# Editing a nanobody against a YCII-related domain protein

The target was a YCII-related domain-containing protein from Uliginosibacterium sp.: MKYYVIESHFEKPFETFGDIVPQHRAWLQAWYDKGVLLCSGPKSDKTGGMLVGRADDISAMQALIDGDPYHRNGLARYRIQEFDAVKKAAVLEAG

The starting binder was a 125-residue nanobody (VHH): QVQLVESGGGLVQAGGSLRLSCAASGRAVSRLTMGWFRQAPGKEREFVAAITAGSRSTYYADSVKGRFTISRDNAKNTVYLQMNSLKPEDTAVYYCAATKEVYIGRLEPSDLDYWGQGTQVTVSS

Structure prediction before any mutation:
């Protein structure tokens, strides 16, 4: 199990995203329901978002991004950082 | 340190094809996000194509989609840009560039840490 931080950068002003915003929110919820996303939200400078996820390998993160309505509409680009969570809060421990 | 050497540029007639090569040393190309950029006279350097570190995911500028293909050969530690249906507008110096970081989508020049010296592509009418 690997952990990932995904930083997105918006290609256009957020105000122009229109109906793609609710599509993006539905996409996020689907990946939360799969247990792949752990948390996400806008960056403080509003230039994009941050997502934290986990999976067996990076291919799950790439599939997640491939399905993101922001990516599919050319509205965002992404940087992915993998890390080993050698310490983590008890709520993240597998049961 | 990662070093990149481009080859394969030249003069070609419109409608023709060229394959650019970018030979890498210092790190496996499978562990590099690599892109091609181009710069025409009097214009800014523009993104052409990218291939993501650790995957087969590829991304293209709209102006080249369907005509250009980026690919990776791990055995030769080389990335290629196959350019088909070339147009005079494709005339430029083409640069290979790389970073150790994983990017998905369009790349900006500031995202790349390592650059080749460029190879000239000239497409005549």
């Amino acid at each position: 199990m690997k952990y990932y931080v995904i930083e997105s950068h918006f290609e256009k002003p957020f105000e122009t995203f229109g109906d793609i915003v609710p599509q993006h929110r539905a996409w996020l919820q689907a990946w939360y329901d799969k247990g792949v996303l752990l948390c996400s939200g806008p960056k403080s400078d509003k230039t994009g978002g941050m997502l934290v996820g986990r999976a067996d390998d990076i291919s799950a993160m790439q599939a997640l991004i491939d399905g993101d309505p922001y990516h599919r509409n050319g509205l965002a680009r992404y940087r992915i950082q993998e890390f080993d969570a050698v310490k983590k809060a008890a709520v993240l421990e597998a049961g | 340190q990662v070093q990149l050497v481009e080859s394969g540029g030249g003069l070609v007639q419109a409608g023709g094809s060229l394959r650019l090569s970018c030979a890498a040393s210092g790190r496996a190309v499978s562990r590099l996000t690599m892109g091609w950029f181009r710069q025409a006279p009097g214009k800014e350097r523009e993104f052409v194509a990218a291939i993501t570190a650790g995957s087969r995911s590829t991304y293209y500028a709209d102006s080249v989609k369907g005509r250009f293909t980026i690919s990776r050969d791990n055995a030769k530690n080389t990335v290629y840009l196959q350019m088909n249906s070339l147009k005079p507008e494709d005339t430029a110096v083409y640069y290979c560039a790389a970073t150790k970081e994983v990017y998905i989508g369009r790349l900006e020049p500031s995202d790349l840490d390592y650059w080749g010296q460029g190879t000239q592509v000239t497409v005549s009418s």

The target site combined a strand (Arg77, Tyr78, Arg79, Ile80), helical residues (Ile58, Ser59, Gln62, Ile65, Asp66, His71) and the loop residue Glu11. The binder's CDR3 paired with the strand through backbone hydrogen bonds, while CDR2 faced the helical part. Numbering is sequential along each chain, with no antibody scheme applied.

Nothing was assayed: all structures and binding effects are model predictions. Each candidate was built on, and compared with, the best design so far, called the reference. Edited residues always belong to the binder.

## Gly54Tyr

Gly54 in CDR2 had no steady target contact. With tyrosine there, binding was predicted to be better, and the candidate became the reference. The ring rested against target Ile58, probably covering hydrophobic surface that glycine could not reach.

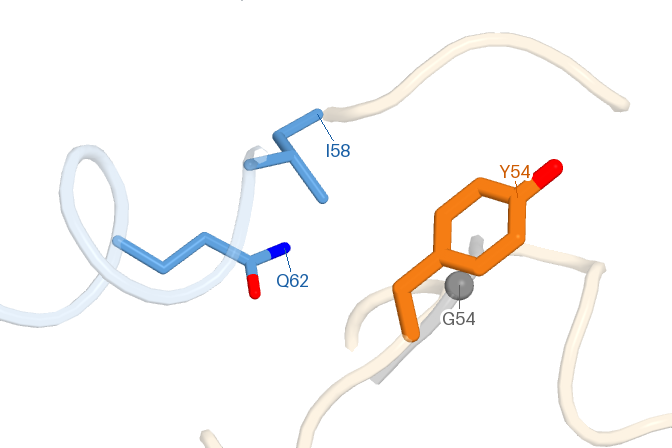
Gly54Tyr beside target Ile58 and Gln62, with the old residue gray, the new side chain orange and target residues blue. Only one of the repeated predictions is pictured each time, with dashes for its possible hydrogen bonds; some don't hold up in repeat predictions, and the text doesn't count them.

## Arg106Glu

Arg106 in CDR3 formed a salt bridge with target Glu11 while lying against the like-charged target Arg77. The computed result was a large loss relative to the reference. No reliable binding pose emerged. Glutamate might have suited Arg77, but losing the bridge and facing Glu11 with a negative charge presumably mattered more.

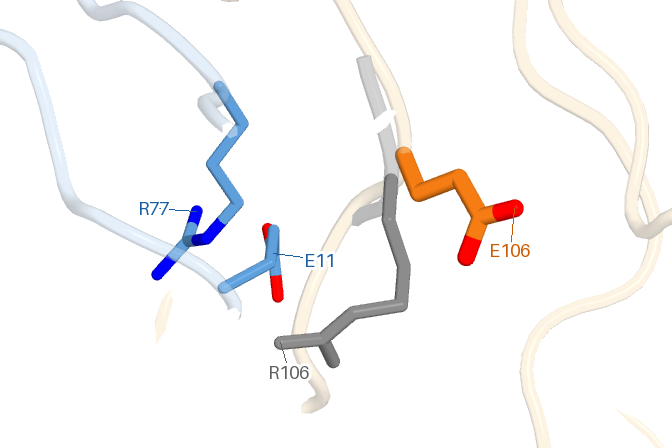
Arg106Glu with target Glu11 and Arg77.

## Val102Gln, Ile104Val and Glu108Trp

In CDR3, Val102 touched target Ile58 and Ile80, Ile104 touched target Gln62, Ile65, Tyr78 and Ile80, and Glu108 formed a salt bridge with target Arg77. The model suggested that these edits greatly hindered recognition.

Backbone pairing survived, but positions 102 and 104 both stopped packing against Ile80. Trp108 met Arg77 without a salt bridge, and binder Arg106 lost its bridge to target Glu11. These losses probably outweighed a new hydrogen bond from binder Tyr59 to target Asp66.

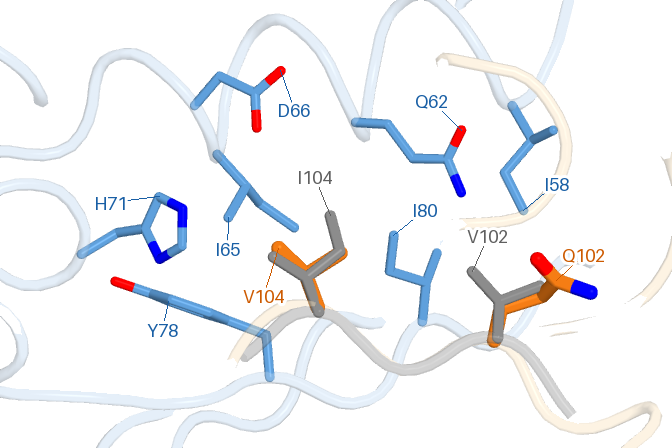
Ile104Val and Val102Gln among target residues including Ile58, Ile65, Tyr78 and Ile80.

## Ile104Val and Glu108Leu

Ile104 lay between the target's helix and strand, and Glu108 paired with target Arg77. This combination was predicted to favor binding and became the reference.

Val104 kept its packing with target Ile65 and Tyr78 and its backbone bond to Tyr78. Leu108 lay against Arg77, plausibly along the arginine's aliphatic stem. The salt bridge from position 108 was evidently dispensable, though the contacts did not explain the gain or show which edit supplied it.

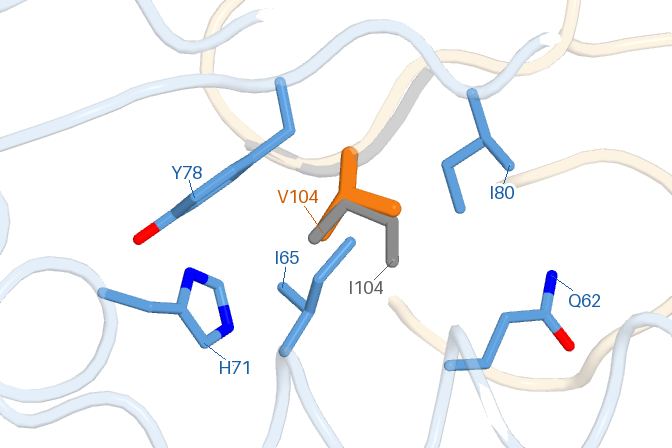
Ile104Val with target Gln62, Ile65, His71, Tyr78 and Ile80.

## Val104Ile and Leu108Arg

Val104 touched target Ile65 and Tyr78, and Leu108 touched target Arg77. Against the reference, these edits were predicted to leave a far poorer binder.

Ile104 regained target Gln62 and Ile80, while Arg108 bridged to target Glu11 but sat close to Arg77. Since earlier references had carried isoleucine, the likelier culprit was extra positive charge beside Arg77, although that edit was not isolated.

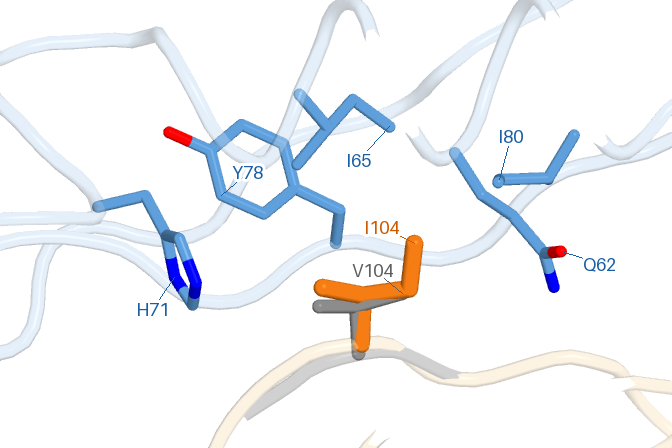
Val104Ile with target Gln62, Ile65, His71, Tyr78 and Ile80.

## Gly105Trp and Arg106Asn

Gly105 in CDR3 only grazed target Arg77, and Arg106 bridged to target Glu11. Introducing both edits sharply lowered the predicted affinity. The model could not place the binder with confidence, perhaps because a bulky ring crowded the strand pairing just as the salt bridge was removed.

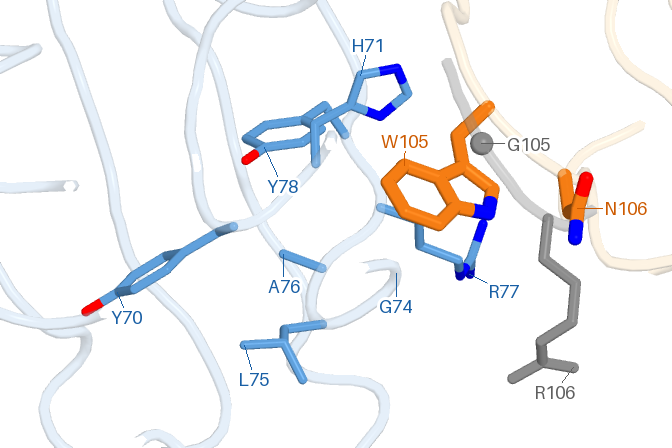
Gly105Trp and Arg106Asn near target residues including His71, Arg77 and Tyr78.

## Glu101Asp and Gly105Arg

Glu101 in CDR3 formed a salt bridge with target Arg79, and Gly105 skimmed target Arg77. With both changed, binding was expected to be far poorer. No dependable pose was found. Aspartate has less reach than glutamate, and arginine added bulk and positive charge near Arg77, so either could have contributed.

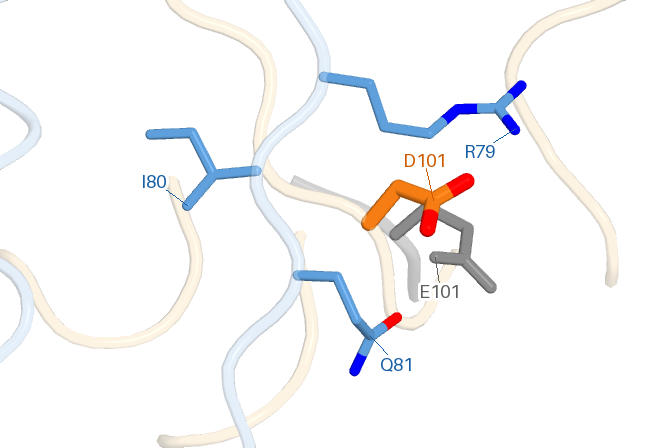
Glu101Asp with target Arg79, Ile80 and Gln81.

## Ser55Pro, Tyr103Phe and Val104Thr

Ser55 in CDR2 brushed target Gln62, Tyr103 lay against target Arg79, and Val104 contacted target Ile65 and Tyr78. Modelled binding showed a large loss relative to the reference, and the pose was uncertain. Proline may have distorted CDR2, threonine may have put a hydroxyl into a hydrophobic spot, or the tyrosine hydroxyl may have been missed.

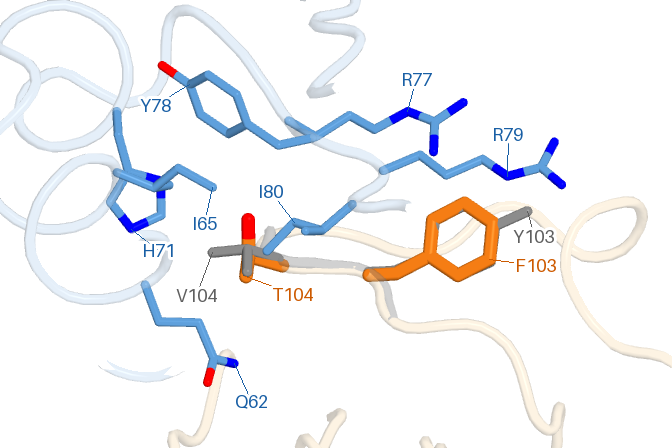
Val104Thr and Tyr103Phe with target residues including Ile65, Tyr78 and Arg79.

## Arg56Gly

Arg56 in CDR2 made no lasting target contact. The model suggested that glycine left recognition about the same, so the reference stayed. Gly56 made no steady contact either. Binder Thr52 and Ser55 gained hydrogen bonds to target Gln62, suggesting a loop adjustment with no net benefit.

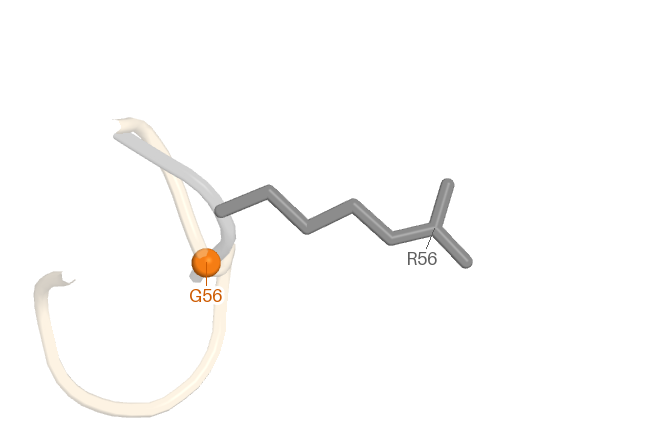
Arg56Gly, with no target residue near enough to draw.

## Arg106Asn

Arg106, the salt-bridge partner of target Glu11, was changed alone. The edit was predicted to be strongly unfavorable for binding. Asn106 made only glancing contact with target Arg77, while binder Tyr59 gained packing against target His71. Even a neutral replacement was costly, which pointed to the Glu11 bridge itself as important.

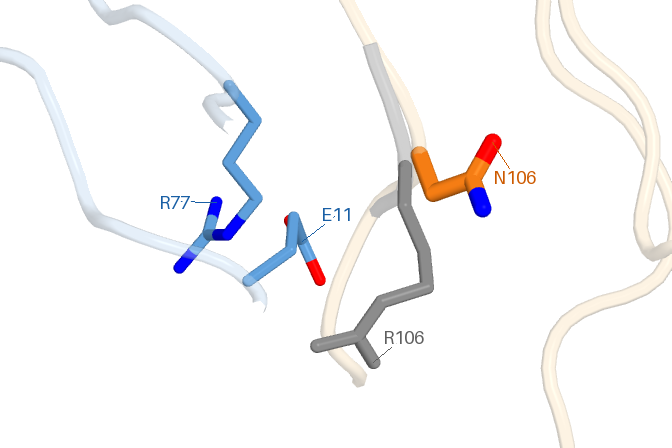
Arg106Asn with target Glu11 and Arg77.

## Tyr54Trp and Tyr59Leu

In CDR2, Tyr54 rested on target Ile58, and Tyr59 lightly touched target His71 and Gly74. Against the reference, the pair was predicted to give a poorer binder. Trp54 only brushed target Ile58 and Gln62, and Leu59 only brushed His71. The larger ring apparently fitted less well, though removing Tyr59 may also have hurt.

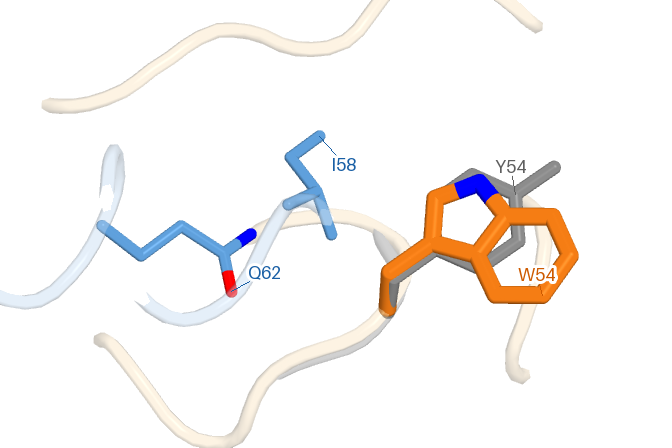
Tyr54Trp with target Ile58 and Gln62.

## Tyr54Asn, Ser55Met and Gly105Asn

Tyr54 covered target Ile58, while Ser55 and Gly105 grazed target Gln62 and Arg77, respectively. Introducing these edits greatly lowered the computed affinity, and no trustworthy pose remained. Losing the aromatic contact and adding a side chain at 105 were both plausible causes.

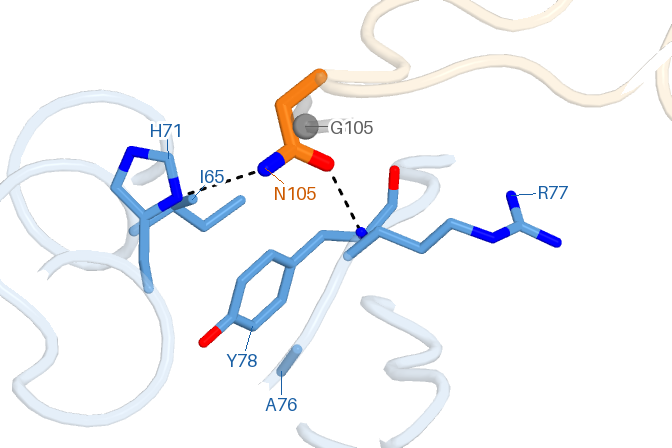
Gly105Asn with target Ile65, His71, Ala76, Arg77 and Tyr78.

## Glu101Asp and Arg106Tyr

Glu101 and Arg106 formed salt bridges with target Arg79 and Glu11, respectively. With these edits, binding was expected to be much poorer. Asp101 still reached Arg79, whereas Tyr106 lost Glu11 and scarcely met target Arg77. Position 106 was therefore the more likely cause.

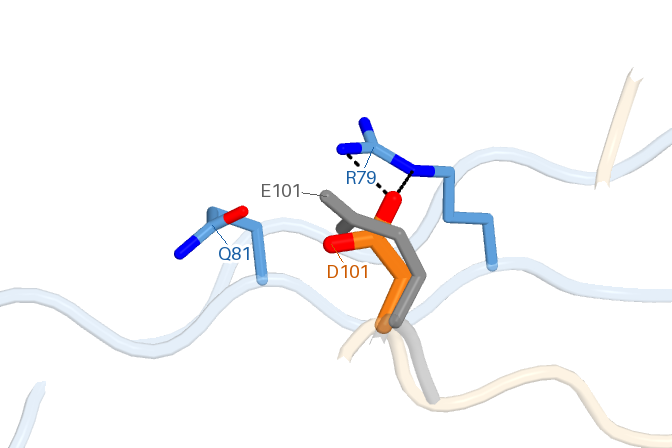
Glu101Asp with target Arg79 and Gln81.

## Thr52Ala, Arg56Gly and Lys100Ser

Thr52 in CDR2 lightly touched target Gln62, while Arg56 and CDR3's Lys100 had no steady target contact. The modelled result was a gain in binding, and this candidate became the reference.

The new residues made no closer contact themselves. However, binder Ser55 gained packing and a backbone hydrogen bond with Gln62, and binder Ser57 hydrogen-bonded to target Asp66. Smaller side chains may have let CDR2 settle, and less positive charge may have suited the target's arginines. Arg56Gly alone had been neutral, so the gain seemed to need at least one of the other edits.

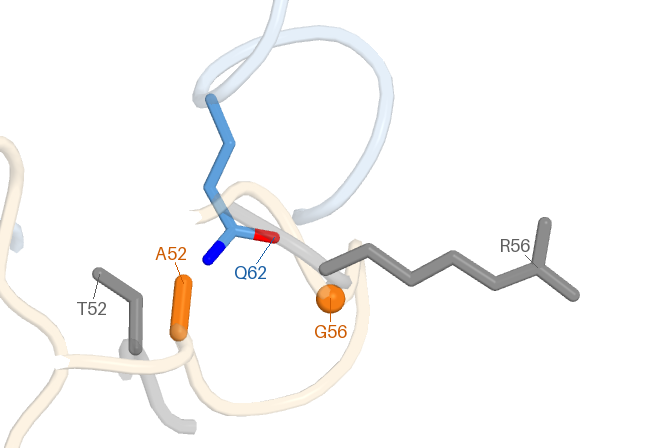
Thr52Ala and Arg56Gly with target Gln62.

## Ser57Lys

Ser57 in CDR2 hydrogen-bonded to target Asp66. The model suggested that lysine hindered recognition. Lys57 lay against Asp66 without forming a salt bridge, and binder Tyr59 lost its packing there, although binder Val104 gained contact with target Gln62. A short, well-placed hydroxyl apparently suited this aspartate better than a long, oppositely charged chain.

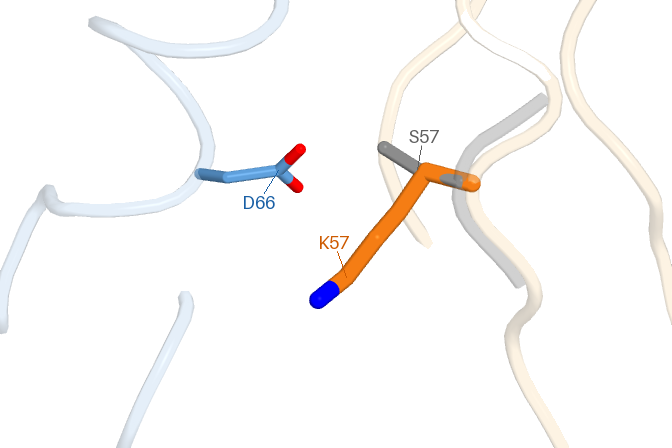
Ser57Lys with target Asp66.

## Gly105Ser and Asp111Ser

Gly105 skimmed target His71 and Arg77, and Asp111 in CDR3 formed a salt bridge with Arg77. The pair was predicted to be highly unfavorable for binding, and the binder had no convincing placement. Even serine may have been too large at 105, or Arg77 may have needed its remaining acidic partner on the binder.

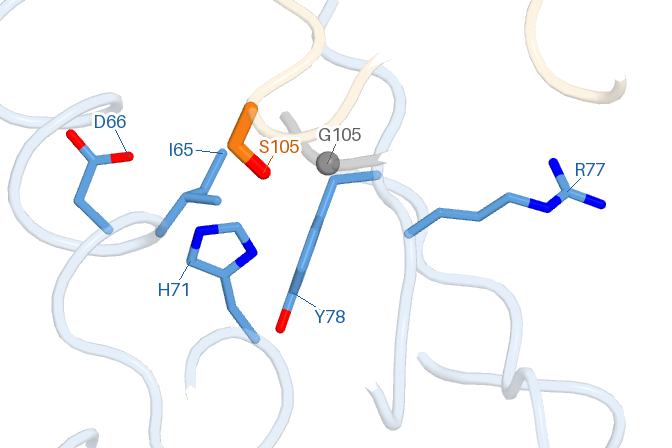
Gly105Ser with target Ile65, Asp66, His71, Arg77 and Tyr78.

## The resulting design

The best design carried Thr52Ala, Gly54Tyr, Arg56Gly, Lys100Ser, Ile104Val and Glu108Leu. It had a confidently modelled interface and was predicted to bind far better than the start.

Its sequence was: QVQLVESGGGLVQAGGSLRLSCAASGRAVSRLTMGWFRQAPGKEREFVAAIAAYSGSTYYADSVKGRFTISRDNAKNTVYLQMNSLKPEDTAVYYCAATSEVYVGRLLPSDLDYWGQGTQVTVSS

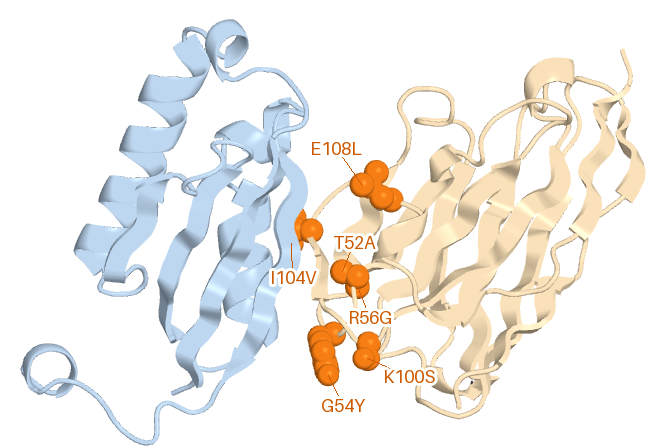
The whole final complex, with the target pale blue, the binder pale orange and side chains that differ from the start as orange spheres.

## What this target wants

The predictions favored a CDR3 paired with the target strand, with compact hydrophobic Val102 and Val104 making backbone bonds to target Ile80 and Tyr78. Around them, binder Glu101, Arg106 and Asp111 matched the charges of target Arg79, Glu11 and Arg77, while binder Tyr103 and Leu108 lay against the two arginines. Arginine at 106 had the firmest support, from single edits.

In CDR2, the predictions favored tyrosine at 54 against target Ile58, backbone hydrogen bonds from Ala53 and Ser55 to target Gln62, and hydroxyl-bearing Ser57 and Tyr59 facing target Asp66. Small residues at 52 and 56, together with serine at 100, helped as a group.

They argued against replacing Arg106, putting lysine at 57 and, less certainly, placing positive charge at 108 or polar side chains at 102 and 104. Gly105 also looked worth keeping: every candidate that replaced it lacked a reliable pose, though it was never edited alone.